Designing an antibody Fv against the ribonuclease VapC

The starting design was an antibody Fv modelled against the ribonuclease VapC from Sphingomonas, lying across several helices and their adjoining loops. All structures were computed, and every binding change reflects a prediction about the interface, not a measurement.

Target: MICSATGRTDVPVIAVDTNVLIRLIVGDDPDQVAVALDLAARDVFYVSFTVLEEVEWVLRSRFGYGRDQIVTALRALPDLLSLRYEDDDDARWAIERYALSGELADYLHIASARAAGRFATFERRLTRRAGPDAPVPVETLG

Starting design: VH: QVQLVQSGAEVKKPGASVKVSCKAFGYNFTIGSMHWVRQAPGQGLEWVGWIDAESGDTNYAQKFQGRVTMTRDTSISTAYMELSRLRSDDTAVYYCARFGFLVPGGAIWGQGTMVTVSS VL: DIQMTQSPSSVSASVGDRVTIACRASESVFAVLNWYQQRPGKAPQLLIYAASGLESGVPSRFSGSGSGTDFTLTINSLQPEDFATYYCQQLASSPITFGGGTKLEIK

Predicted complex (target, then binder):
């Protein structure tokens, strides 16, 4: 356990890239898995929305996994390691909307709009798919 | 459908070599790793090694170091395992496999290739 | 190398019985452990992933538990199709290693 300079005890946090998470999700490279697991045993992983978006894309586009497979893996990941998203509630919202329909990237774009307070789209379906609990209001244009 | 289809059974004499092929269908072969596992008659599963399909990098179990060579041809989505200086205790079914961990449906095994080494 | 010790090596049981199979790792594999079912003449088939995750299409009578070094596979209410050999597999460290297997036979 690493303590902060003020004497308070904080669990170390480290930001990880997409490939660290892919190794832990897919488990296809035992040498890199071992390294990633050792790090995960000592540190809390910080996962930005851009990394989370890329993880979905890699699993879908390069490994050929379907929506249900990807959602299952993303839901299981916090059970394997201590994980902190850029915003945990928004990540959970985005993953659960993605489980129903649409693209994870679109939901993460909406979540990333908190500083602006509103999100605009030409896609009527996206406004509908975001649902009543979206992190910011979603407006259909035109 | 994701599947792995292996070459047919082989009968070899001691001292010879065997090369088993494993053709991948239904996914992008160049991403991820191909593992090889063998099973002697009536025995358990023994990991032989793996190859990174994209880079060609390999890692072999120490027992097979110096006798096994794993390669791949990405143009035909095929991995190969060659085992040299065969002994009678190399008689086994040899499997290629893609392993999975957190992804359901991620583990796929070939049908196996029987290699018999006899005088 | 991480040694995987599986017990029992064989078990005789009747349809309807509950069976528990143990797998012990010589050092921590965290939750990075799979269970496979192998029927005679067939390739292994994934049953449980990540110690406790049920593979798609696997009946709910199968369950897995454990983490670190001690793992169990439980089969509730055995069915005729469950008589097979079961293997644990760790993927936490190279070389990948398997348990010695547990043969489940009809009594």

Numbering is sequential along each chain. Binder residues carry a VH or VL label, and unlabelled residues are the target's.

At the centre, VH Phe101 and VH Leu102 of CDR-H3 made backbone hydrogen bonds with Val26 and Ile25. The other VH loops met Arg62, Phe63 and the acidic stretch from Asp28 to Asp31, while CDR-L1 covered Leu37.

The first candidate was VH I31N+S33A+F101P+G105D. The old residues touched, respectively, Arg62 and Phe63; Asp28; Val26 and Leu80; and, faintly, Gln69. Against the start, which was the initial reference, it likely lost heavily on binding. It could not be placed reliably. Proline may have distorted the CDR-H3 backbone, but its effect was not isolated.

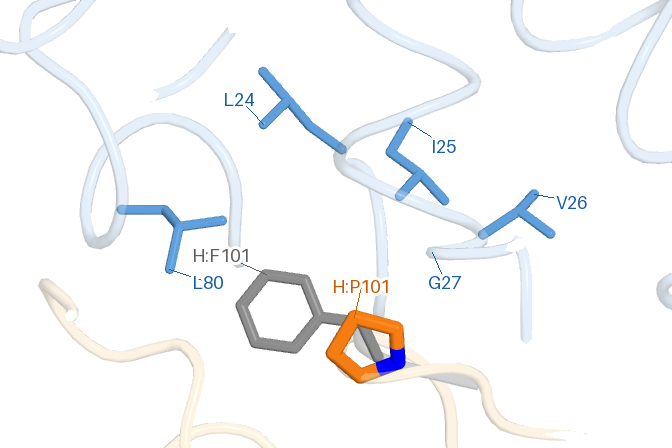
VH F101P is shown near Val26 and Leu80, with the old side chain gray, the new one orange and target residues blue. Throughout, dashed lines are the polar contacts of just the one model drawn; the text goes by what most predictions agree on, which may be fewer bonds.

VL Y49N changed a framework tyrosine that grazed Thr72. Predicted binding was sharply down, and the model found no dependable placement. So slight a contact does not explain this; perhaps the ring supported neighbouring loops.

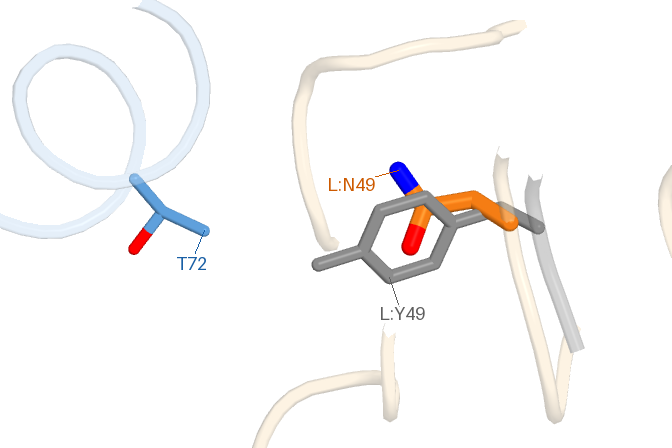
VL Y49N is shown beside Thr72.

VL A31W replaced a CDR-L1 alanine that just reached Leu80. The edit strongly favored modelled binding, and this candidate became the reference. Tryptophan lay against Leu37 and Leu80 and hydrogen-bonded to the Leu80 backbone, while VH Phe101 shifted toward Leu24, Val26 and Gly27. The broad indole probably covered hydrophobic surface that alanine had left open.

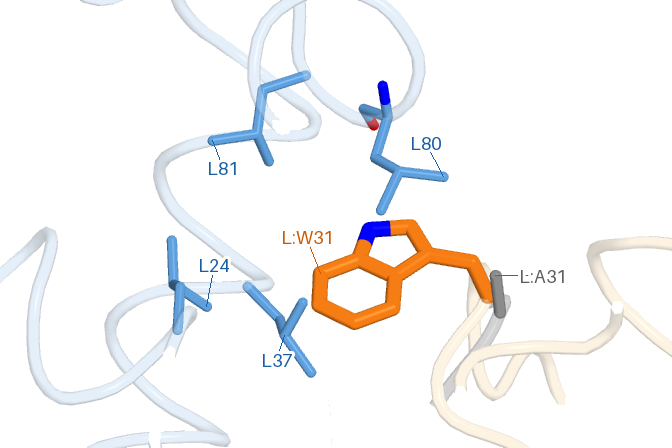
VL A31W is shown with Leu24, Leu37 and Leu80.

VH F101Y+V103S altered a phenylalanine touching Leu24 through Gly27 and Val33, and a valine touching Ile25, Tyr65 and Gln69. Against the reference, the pair likely lost by a wide margin. Tyrosine gave up Leu24 and Ile25, and serine traded its packing for a hydrogen bond to Tyr65. Added hydroxyls may have suited this largely nonpolar surface poorly.

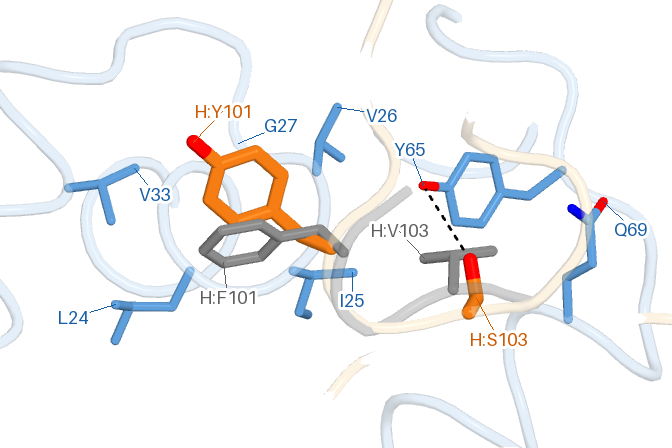
VH F101Y+V103S is shown with Leu24, Ile25 and Tyr65.

Next came VH N28W+I31M+P104Y with VL W31M. VH Asn28 skimmed Arg62, VH Ile31 met Arg62 and Phe63, VH Pro104 met Gln69 and Thr72, and VL Trp31 bridged Leu37 and Leu80. Computed binding was far down. VH Trp28 leaned on Arg62 and VH Tyr104 reached Asp68, but VL Met31 lacked the Leu37 contact and Leu80 hydrogen bond, plausibly part of the cost.

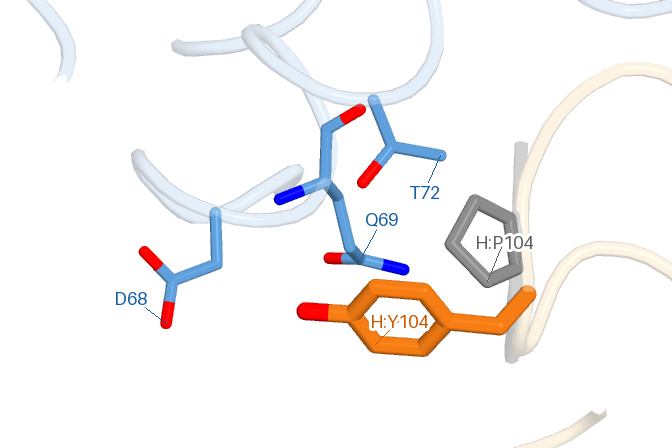
VH P104Y is shown with Asp68, Gln69 and Thr72.

VH F101T with VL F30L removed two rings, one over the Leu24 patch and one against Leu37 and Ala41. Together they strongly disfavored predicted binding. Threonine hydrogen-bonded to the target backbone but covered less, and leucine kept only Leu37. The new bonds apparently did not repay the combined loss of packing.

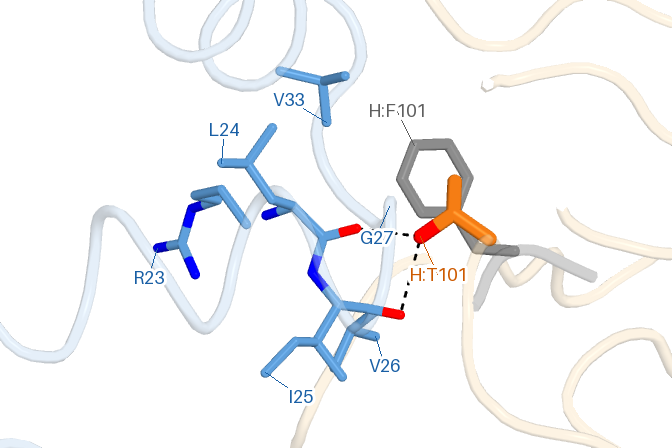
VH F101T is shown with Leu24 through Gly27.

VH N59Y+L102V changed an asparagine bonded to Asp31 and a leucine resting on Ile25 and Leu80. This candidate likely lost to the reference. Valine kept the backbone bond to Ile25 and added Ala73, whereas tyrosine found no steady partner. The missing Asp31 bond may have mattered, though neither edit was tested alone.

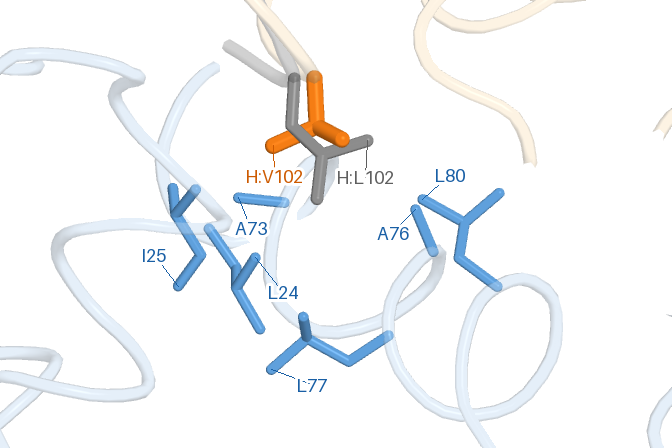
VH L102V is shown with Ile25, Ala73 and Leu80.

VH G32F replaced a glycine that brushed Asp28. Expected binding was down. The ring reached Val26, Phe63 and Tyr65, but VH Val103 left Ile25 and VL Trp31 lost its hydrogen bond. Filling one space seemingly disturbed the fit elsewhere.

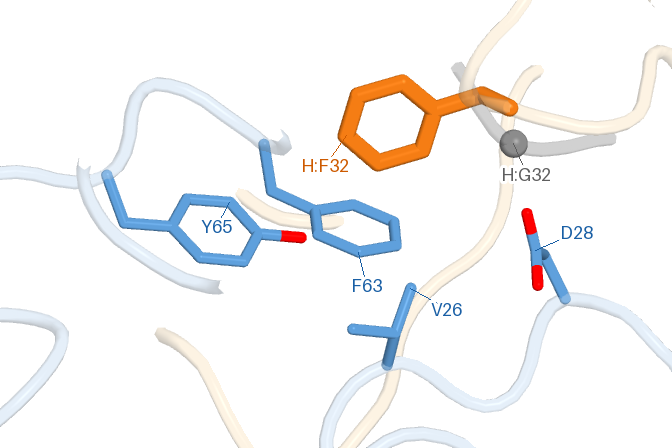
VH G32F is shown with Val26, Phe63 and Tyr65.

VH G32F+F101N with VL A92S+I96V revisited that glycine and the ring over Leu24, and changed CDR-L3 residues lightly touching Ala34, Leu37 and Pro30. The predicted influence on binding was roughly neutral, and the reference stayed. VH Asn101 bonded to the Leu24 and Val26 backbones, VL Ser92 bonded to Ala34 through its backbone, and VL Val96 met Pro30. Together the added edits apparently offset the cost of VH G32F.

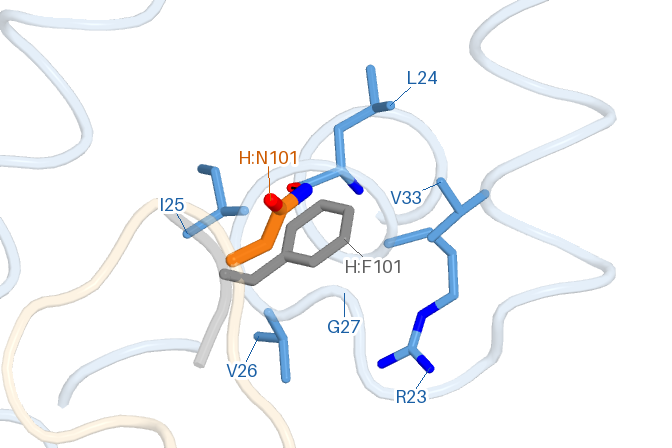
VH F101N is shown with Leu24, Val26 and Gly27.

In VH N28S+E54M with VL V32I+Y49D, both old VH residues bordered Arg62, VL Val32 touched Leu37, and VL Tyr49 grazed Thr72. The candidate likely lost badly on binding, and its placement was uncertain. Removing VL Tyr49, already costly once, may have contributed.

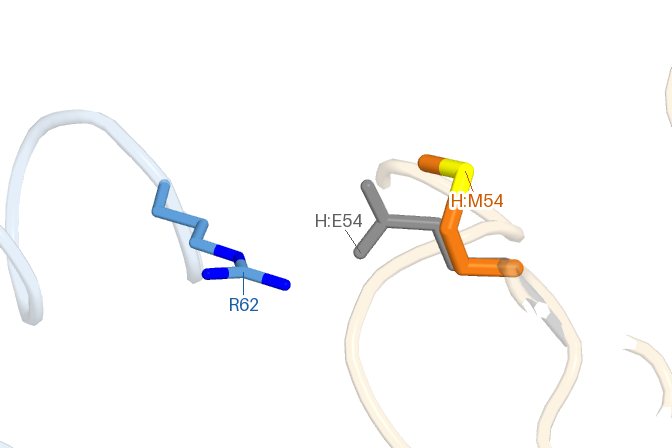
VH E54M is shown near Arg62, with the variant laid onto the earlier design's pose.

VH W50E with VL F30I+L91V+A92V changed the tryptophan against Asp29 and Pro30, the phenylalanine against Leu37 and Ala41, and light contacts around Val33 and Ala34. Modelled binding fell steeply, with no trustworthy arrangement to inspect. Glutamate beside the target's aspartates could have been repelled.

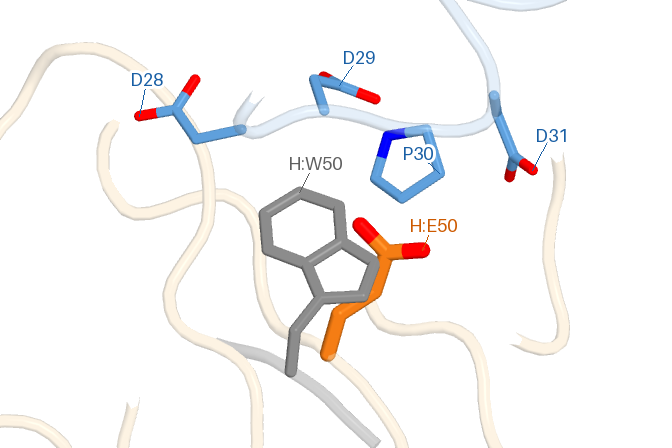
VH W50E is shown with Asp28 through Asp31.

VH N28D+I31F+S33A with VL W31P altered CDR-H1 contacts with Arg62, Phe63 and Asp28, and the tryptophan on Leu37 and Leu80. The set strongly disfavored computed binding. VH Asp28 formed a salt bridge with Arg62 and VH Phe31 added Val58, but VL Pro31 kept only Leu80, and VL Phe30 left Leu37 and Ala41. The CDR-L1 losses probably outweighed those gains.

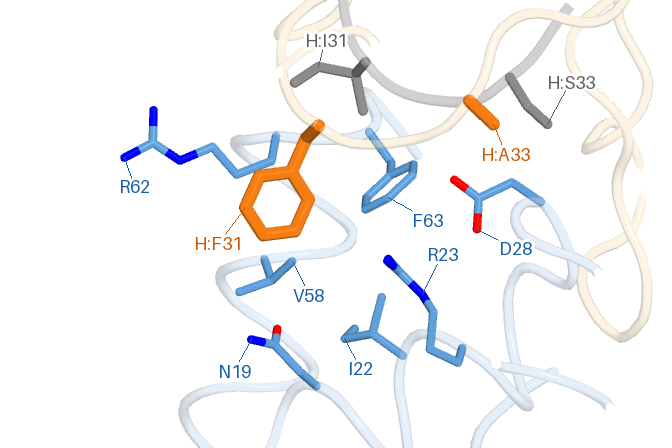
VH I31F+S33A is shown with Asp28, Val58, Arg62 and Phe63.

VH D57K+A107D changed two residues without lasting target contacts. Against the reference, it likely won on binding, and both edits were carried forward. VH Lys57 formed a salt bridge with Asp29, while VH Asp107 found no steady partner. Reversing a negative charge beside the acidic stretch is the likelier explanation, although it was not isolated.

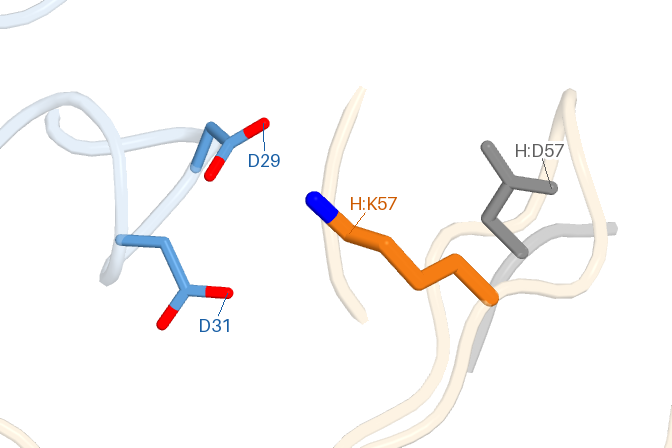
VH D57K is shown with Asp29 and Asp31.

VH I31A+G100S+F101L with VL F30S changed the isoleucine on Arg62 and Phe63, an unengaged glycine, and the rings on the Leu24 patch and Leu37. Predicted binding was up, making this the reference. VH Leu101 retained Leu24, Val26, Gly27 and Val33, and VH Asn28 and VH Thr30 gained hydrogen bonds with Arg62, though VL Ser30 hardly reached Leu37. Smaller side chains may have let the loops settle closer.

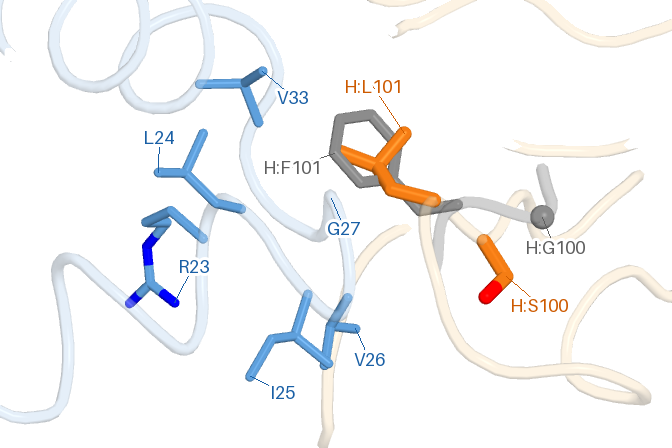
VH G100S+F101L is shown with Leu24 through Gly27 and Val33.

VH G32V+L101Y+G106M with VL I96F enlarged that leucine and three residues at the fringes of Asp28, Tyr65 and Pro30. The edits were predicted to disfavor binding severely. No reliable complex emerged, so crowding is only a guess.

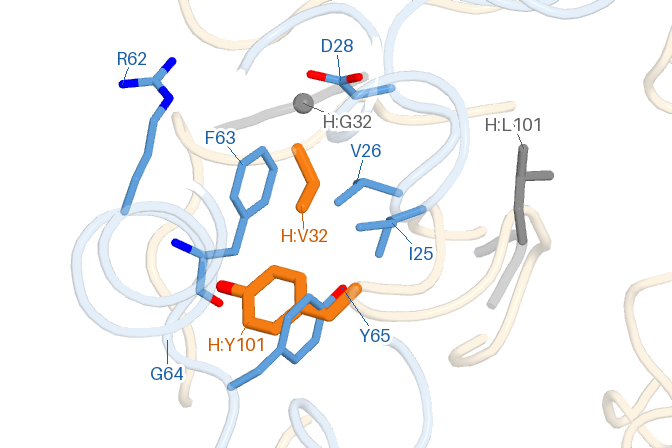
VH G32V+L101Y is shown near Ile25, Val26 and Phe63, with the variant laid onto the earlier design's pose.

VH L102M replaced the leucine on Ile25, Ala73 and Leu80. It likely tied with the reference on binding and was not kept. Methionine preserved the backbone bond and touched Leu24, Ile25, Leu77 and Leu80, suggesting that either hydrophobic side chain could serve.

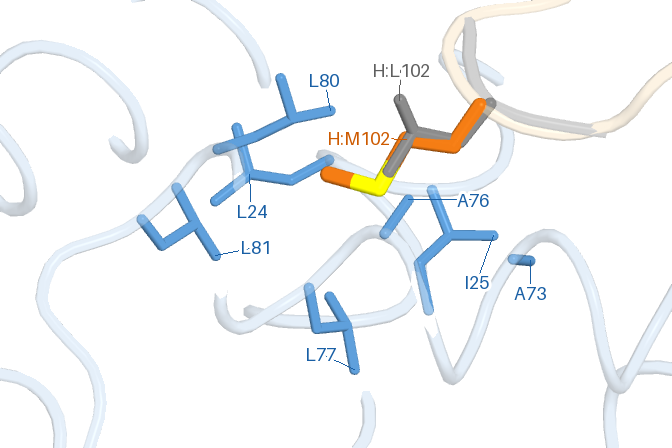
VH L102M is shown with Ile25, Leu77 and Leu80.

VH S33H+R98Q+P104A with VL S94I changed, respectively, a hydrogen bond to Asp28, a faint Tyr65 contact, the hold on Gln69 and Thr72, and slight contacts with Pro30 and Asp31. Expected binding was far down. Histidine kept the Asp28 bond and isoleucine met Pro30, but VH Ala104 disengaged, and Asp29 lost both VH Trp50 and VH Lys57. Either loss could have contributed.

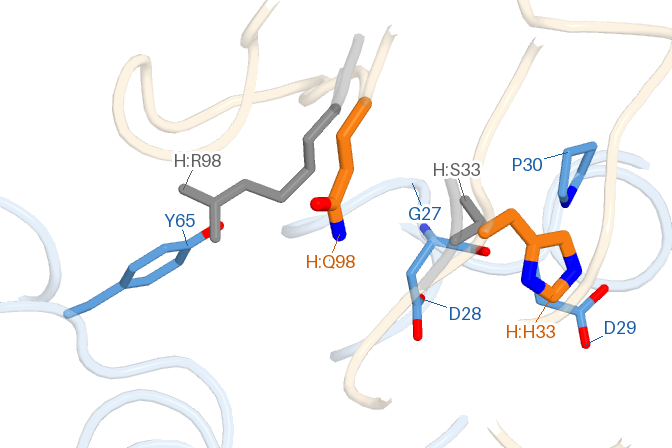
VH S33H+R98Q is shown with Asp28, Asp29 and Tyr65.

The best design overall combined VH I31A+D57K+G100S+F101L+A107D with VL F30S+A31W. Its interface was confidently modelled, and its predicted binding ranked far above the start.

Final design: VH: QVQLVQSGAEVKKPGASVKVSCKAFGYNFTAGSMHWVRQAPGQGLEWVGWIDAESGKTNYAQKFQGRVTMTRDTSISTAYMELSRLRSDDTAVYYCARFSLLVPGGDIWGQGTMVTVSS VL: DIQMTQSPSSVSASVGDRVTIACRASESVSWVLNWYQQRPGKAPQLLIYAASGLESGVPSRFSGSGSGTDFTLTINSLQPEDFATYYCQQLASSPITFGGGTKLEIK

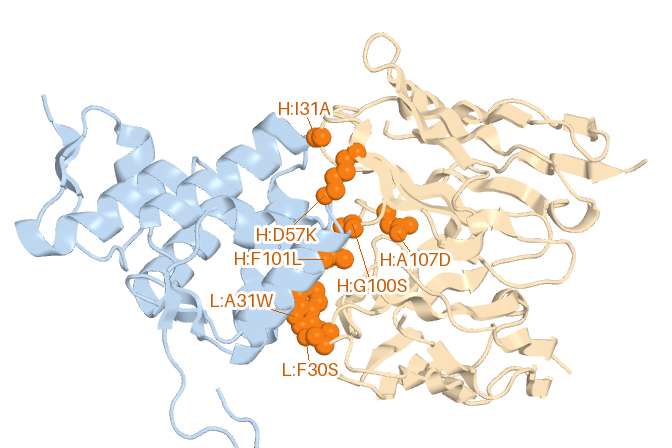
The whole final complex is shown with the target pale blue, the binder pale orange and side chains differing from the start as orange spheres.

For this target, the predictions favor tryptophan at VL 31 over Leu37 and Leu80, the only gain traced to a single edit. In CDR-H3 they favor leucine at VH 101 over the Leu24 patch, leucine or methionine at VH 102 with its backbone bonded to Ile25, and VH Val103 and VH Pro104 against Gln69. Phenylalanine also served at VH 101, as did asparagine in one combination. Around this nonpolar core, they favor VH Ser33, VH Trp50 and a positive VH Lys57 along the acidic stretch, and a small VH Ala31 with polar neighbours, including VH Glu54, at Arg62. Most of these preferences rest on grouped edits.

The predictions argue against replacing VL Tyr49 with a small polar residue or adding a ring at VH 32 alone. Less directly, they disfavor proline or tyrosine at VH 101, a negative charge at VH 50, and new contacts gained at the expense of the Leu37 and Leu80 patch.